# Substitutions in a minibinder against chorismate lyase

The target was chorismate lyase from Francisellaceae: MNVINKENLTKQQRYWLNDAKNLVTSLSKFYGEITLDKISQQFTNINSLEQSLLATQTALVRQITLSSINQTLVFARTIIPDSTYKHFTQELDNLGTKPIGDNLLFDKAKFARDEFIIRELTVKDFYNETNRDITDKIFSRSSIFEYKDNSELKFLITEYFLVLPEQY

The starting binder was: SKFEEMLKELKKEIRELRKGLSPEERRESRNEFRDMRLRVWMIMEKIKRANGNLTEKEKKEIEKEIDEVRKLIEELKKAYGLQ

The predicted pose of the binder on its target:
């Protein structure tokens, strides 16, 4: 059990894990140019936390990385239940390598964002959730976006900080 | 196991509680539902990691955690006038 209470975060951790709502913008400000790479976007089985939070077994899973010129900084999973995908098919199919936040989810007229679930993950935890390898423990944050016109339509984003930047 | 059955019942209660809410009420309570679902997941992970070998201290902790979720369910039922 490694869910972290926000009151127990350092100032640096709180900035990146909670306060920086638009992560692409905040990383760009700190590192300069940020490259988004799409690893995959396909319907597949989702992990146990994702199943629990969304009450479903499968979903469209978009996986991306955010990188500075020298290193990969964030791995992110966006979980899009079938009903959500069917409603936003055109937006999602046309997304390509554009950030989903700036191009859909950060429109506050359309979406409400839940508080972040902040976790510290071991190497084993990360592998079990993502089927990917890391060398040391990391932090993640998870948030649900809910469509204001239909509360059944949700997105779940989990951002895994492969590097936690030194400044906020 | 006893705890797996209790968790199955909690998941059902959470689902049925949400079905009883209007769309407005669902939006108002979304953080509470997120919290209940997360709490259930954390209990499930604790049981899974124990792999059949829960200590008596762990069993007492799980019982308390389940009771906390039940209290949240009852608080929401009262807040929205549900039975």
């Amino acid at each position: 059990m490694n869910v972290i209470n926000k009151e127990n975060l350092t100032k640096q951790q709180r900035y990146w894990l909670n306060d920086a709502k638009n992560l692409v913008t905040s990383l760009s400000k700190f590192y300069g140019e940020i490259t988004l790479d799409k690893i995959s976007q396909q319907f597949t089985n989702i992990n146990s936390l994702e199943q629990s939070l969304l009450a479903t077994q499968t979903a469209l899973v978009r996986q991306i990385t955010l990188s500075s010129i020298n290193q990969t900084l964030v791995f992110a999973r966006t979980i899009i239940p079938d009903s959500t995908y069917k409603h936003f098919t055109q937006e999602l199919d046309n997304l390509g390598t554009k950030p989903i936040g700036d191009n859909l989810l950060f429109d506050k007229a359309k979406f409400a964002r839940d508080e972040f679930i902040i976790r510290e993950l071991t190497v084993k935890d990360f592998y079990n959730e993502t089927n990917r390898d890391i060398t040391d423990k990391i932090f993640s944050r998870s948030s649900i976006f809910e469509y204001k016109d239909n509360s059944e339509l949700k997105f779940l984003i989990t951002e895994y900080f492969l590097v936690l930047p030194e400044q906020y | 196991s006893k705890f797996e059955e209790m968790l199955k019942e909690l998941k059902k209660e959470i689902r049925e509680l949400r079905k009883g809410l209007s769309p407005e009420e669902r939006r108002e309570s979304r953080n509470e539902f997120r919290d209940m679902r997360l709490r259930v997941w954390m209990i499930m992970e604790k049981i899974k990691r124990a792999n059949g070998n829960l200590t008596e201290k762990e069993k007492k902790e799980i019982e308390k955690e389940i009771d906390e979720v039940r209290k949240l369910i009852e608080e929401l039922k009262k807040a929205y006038g549900l039975q």

The structures and the effects of each sequence change were predicted by computer, not measured.

## Step 1

The takeaway for M to E at binder position 42 and R to E at 49: predicted binding deteriorated. E42 still rested against target V3, but placed a charge beside that nonpolar side chain. Reversing the charge at 49 removed a salt bridge to target D125. Either could have been responsible.

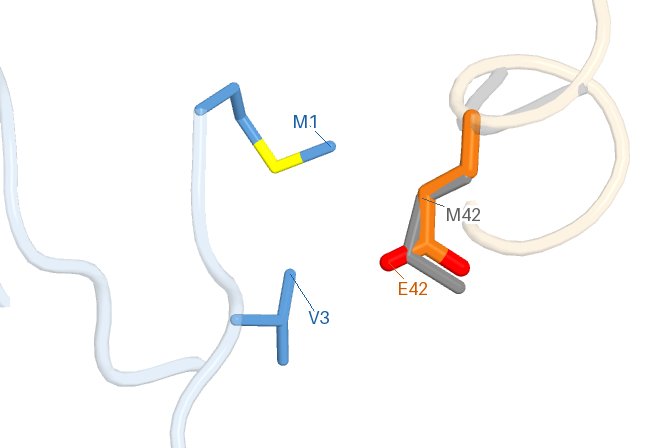
M to E at position 42 near target M1 and V3, with the old side chain gray, the new one orange and target residues blue. Throughout, dashed lines are the polar contacts of just the one model drawn; the text follows the consensus of the predictions, so the two can differ.

## Step 2

For R to F at position 37 and W to L at 41, the model expected binding to fall sharply. Binder R37 had lain against target L53, while W41 had covered target S48, L49 and S52 and hydrogen-bonded to S48. Leucine's smaller side chain could not supply that bond, but the variant had no reliable placement, leaving the cause uncertain.

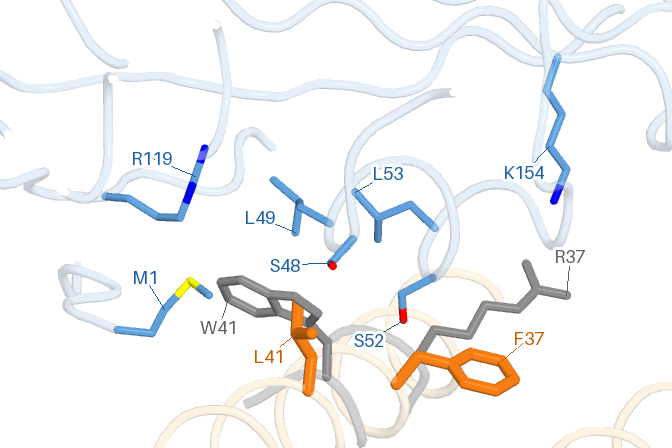
W to L at position 41 and R to F at 37, with target S48, L49, S52 and L53.

## Step 3

The binder bearing R to H at position 18 and M to W at 42 was predicted to stick less well than the incumbent. R18 had formed a salt bridge with target E152 and a hydrogen bond to the backbone of target S151; H18 only grazed the former. W42 contacted target M1 instead of V3. A new salt bridge from binder R30 to target E146 apparently did not compensate.

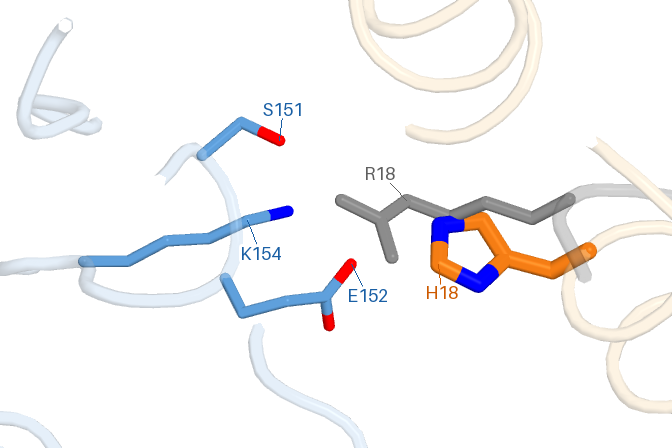
R to H at position 18, with target S151, E152 and K154.

## Step 4

The verdict on R to V at position 18 and R to K at 37: modelled binding weakened. K37 traded packing against target L53 for a backbone hydrogen bond with target S52. V18 made no lasting contact, and binder R26 also let go of target E152, so losing both salt bridges to that acid may have mattered.

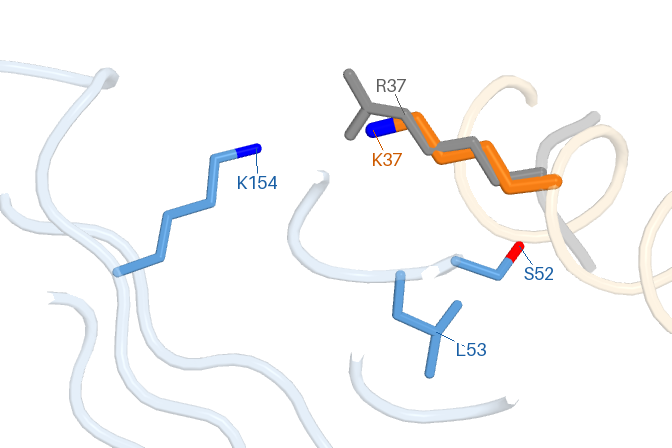
R to K at position 37, with target S52, L53 and K154.

## Step 5

With R to L at both positions 26 and 30, binding was expected to drop steeply. The arginines had paired with target E152 and D114, respectively. L26 merely brushed target S151, although L30 settled against target A112, D114 and E146, and binder N31 engaged target E115. Nonpolar contact seemed a poor replacement for charge pairing on this acidic surface.

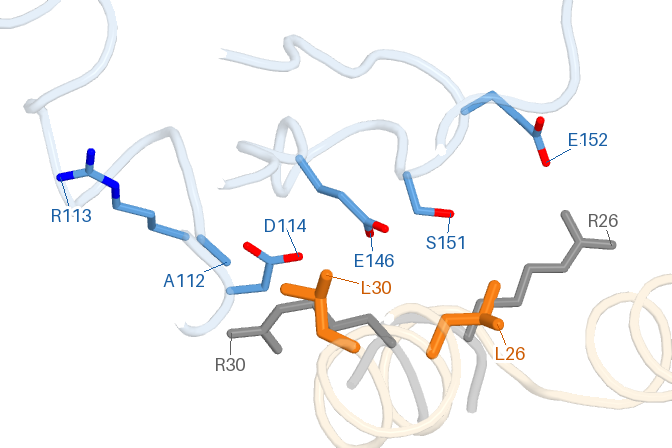
R to L at positions 26 and 30, with target A112, D114, E146 and E152.

## Step 6

The binder carrying R to K at position 27 and E to G at 45 was predicted to hold far more weakly than the incumbent. K27 kept the hydrogen bond to the backbone of target K148 and added contact with target S151. E45 had only skimmed the target, and G45 made no stable contact. Glycine may have loosened the second helix, where binder R49 lost its salt bridge to target D125.

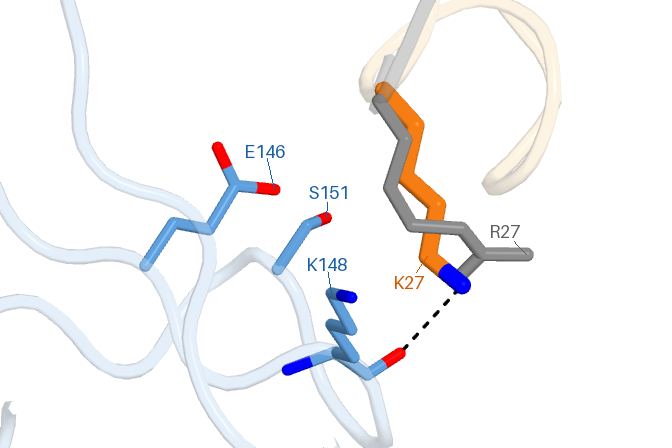
R to K at position 27, with target E146, K148 and S151.

## Step 7

The result for R to L at position 18 and R to T at 34: computed binding deteriorated. L18 gave up the polar links to target S151 and E152. Binder R34 had stretched across target E115 and I117, whereas the shorter threonine scarcely reached the surface. Added packing between binder R30 and target E146 appeared insufficient to offset these losses.

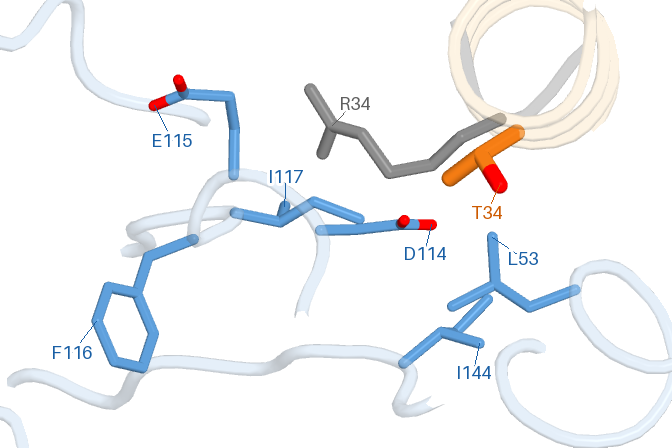
R to T at position 34, with target D114, E115, I117 and I144.

## Step 8

For R to V at position 18, again with R to T at 34, the model expected binding to fall. Valine, like leucine, replaced none of R18's contacts, and T34 again made only glancing ones. Both variants suggested a need for reach or positive charge, without separating the two positions.

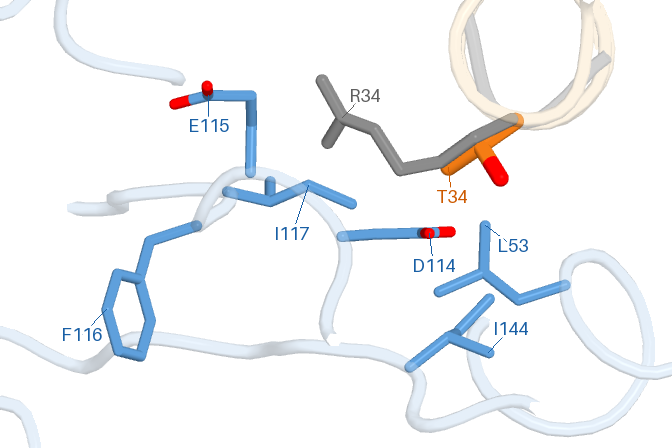
R to T at position 34, with target L53, E115, F116 and I117.

## Step 9

The binder with R to A at position 30 and E to A at 45 was predicted to stick much less well than the incumbent. A30 lost the salt bridge and close packing with target D114, while A45 lost only faint contacts. Since alanine suits helices, the missing charge pair seemed a likelier cause than a weakened helix.

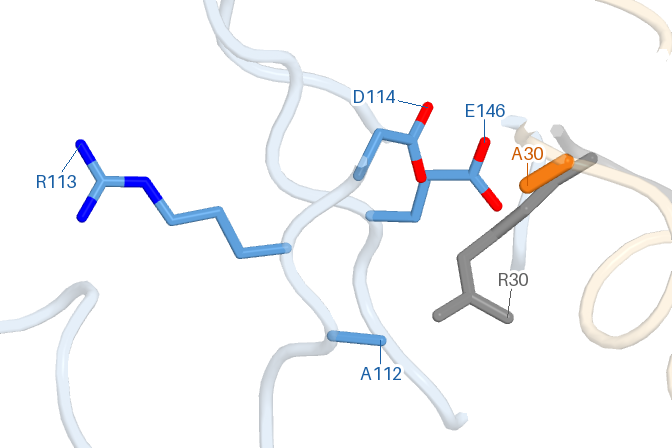
R to A at position 30, with target D114 and E146.

## Step 10

The takeaway for P to F at position 23 and R to E at 49: predicted binding declined. F23, like the proline, hardly met the target. E49 put a negative charge near target D125, where arginine had formed a salt bridge, plausibly turning attraction into repulsion.

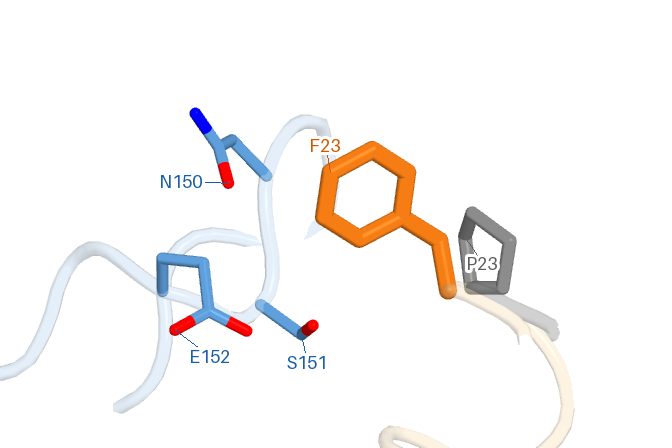
P to F at position 23, with target N150, S151 and E152.

## Step 11

For K to E at position 11 and R to H at 27, the model expected binding to rise. H27 exchanged arginine's bond to the backbone of target K148 for packing and a hydrogen bond with target E146, and binder R37 gained contact with target S52. Position 11 had no persistent contact before or after, making histidine the likelier contributor, though it was never tested alone. Both substitutions entered the new incumbent.

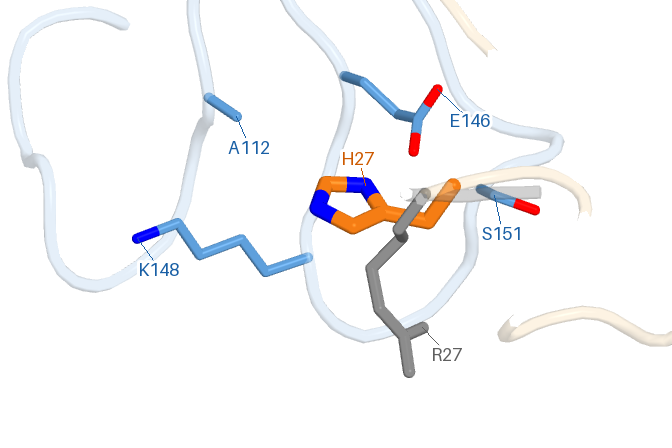
R to H at position 27, with target E146 and K148.

## Step 12

The binder bearing P to Q at position 23 and W to E at 41 was predicted to stick far worse than the new incumbent. P23 had been peripheral, but W41 had spanned target M1, S48, L49 and S52. As in step 2, the binder could not be placed reliably, suggesting that the broad tryptophan ring served as an anchor.

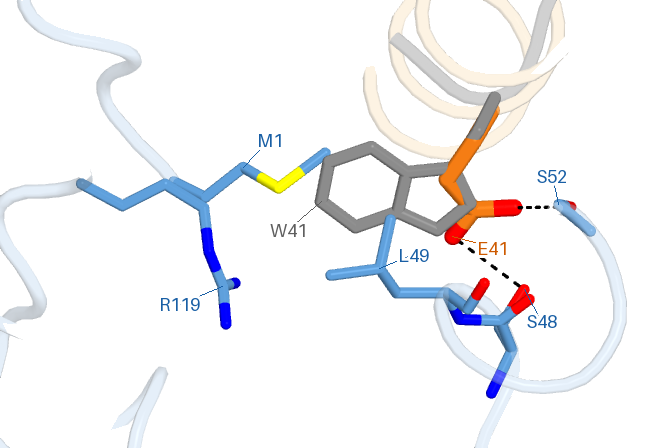
W to E at position 41, with target M1, S48, L49 and S52.

## Step 13

The verdict on R to S at position 18 and E to D at 45: modelled binding weakened. Position 45 stayed acidic and at the interface's fringe, whereas S18 lost the salt bridge to target E152. A small polar side chain apparently could not stand in for arginine either.

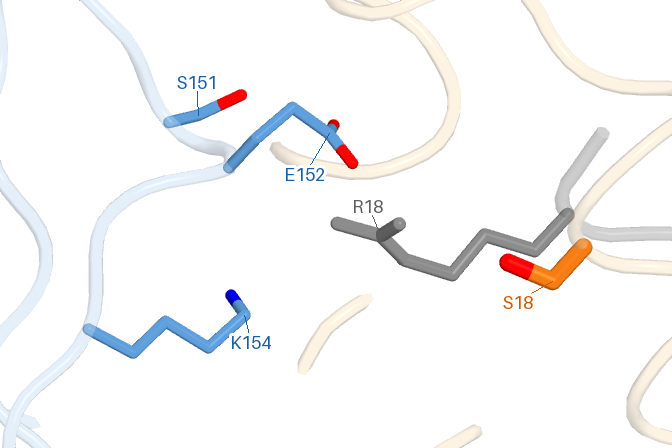
R to S at position 18, with target S151, E152 and K154.

## Step 14

With R to H at position 34 and R to P at 49, binding was expected to fall sharply. H34 kept contact with target I144 and hydrogen-bonded to target D114, but released target E115 and I117. P49 lost arginine's contacts with target M1 and D125. Lacking a backbone amide hydrogen, proline may also have distorted the helix.

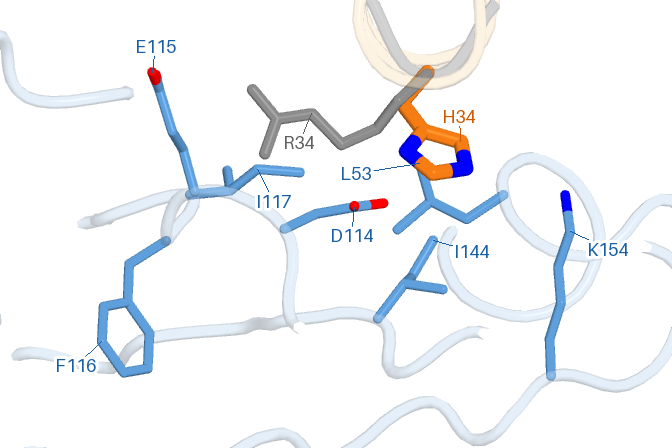
R to H at position 34, with target D114, E115, I117 and I144.

## Step 15

The binder carrying N to Q at position 31 and R to I at 37 was predicted to stick better than the incumbent. N31 had just grazed target D114; the longer glutamine lay against target D114 and E115 and hydrogen-bonded to the latter's backbone, while binder R34 stopped packing there. I37 lost a hydrogen bond to the backbone of target L53 but kept contact with target S52 and L53, a nonpolar match for the leucine. Binder R15 also engaged target S52 and A55. Either substitution could have helped, and both were carried forward.

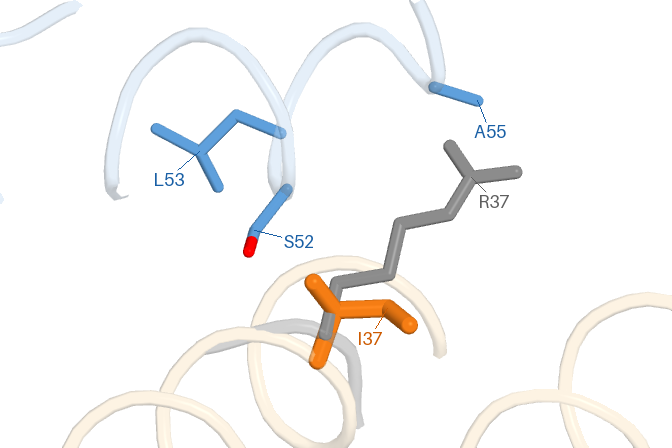
R to I at position 37, with target S52, L53 and A55.

## Step 16

The result for R to K at position 15 and R to H at 26: computed binding deteriorated greatly. Despite keeping its charge, K15 lost the hydrogen bond to the backbone of target S52 and the contact with target A55. H26 lost the salt bridge to target E152. Contacts elsewhere were both gained and lost, but the missing reach of the two arginines offered a plausible explanation.

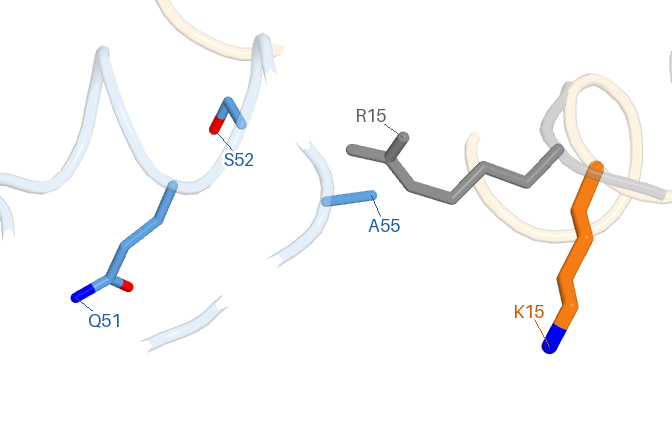
R to K at position 15, with target Q51, S52 and A55.

## The final design and what the predictions favored

The best design was the incumbent from step 15, carrying E11, H27, Q31 and I37: SKFEEMLKELEKEIRELRKGLSPEERHESRQEFRDMILRVWMIMEKIKRANGNLTEKEKKEIEKEIDEVRKLIEELKKAYGLQ

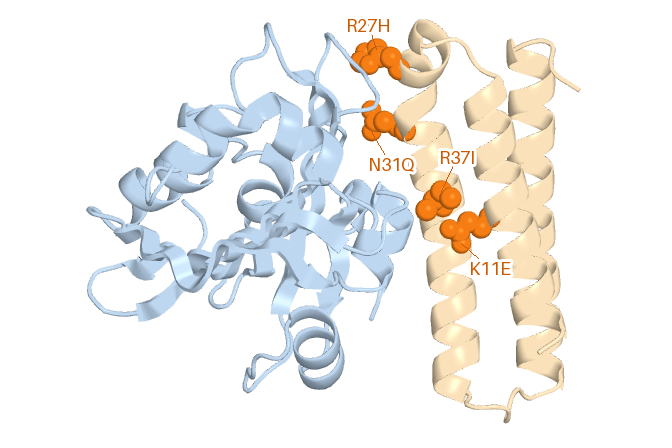
The final complex, with the target pale blue, the binder pale orange and side chains that differ from the start as orange spheres.

The predictions favored long, positive side chains facing the target's acids: binder R18 and R26 at target E152, R30 at target D114, and R49 at target D125. Against the target's helical S48, L49, S52 and L53, they favored a large aromatic hydrogen-bond donor, binder W41, beside the nonpolar I37, with R15 reaching in from the first helix.

Along the target's strands, the preferred side chains could reach a hydrogen-bond partner: binder H27 to target E146, and binder Q31 and R34 to the backbone of target E115. Binder L38 and M42 supplied nonpolar contact with target I117 and V3, respectively.

Because substitutions came in pairs, each position's role remained an inference. Overall, the predictions argued against replacing W41, shortening or neutralizing the arginines retained at the interface, placing an acid opposite target D125, or putting glycine or proline late in the second helix.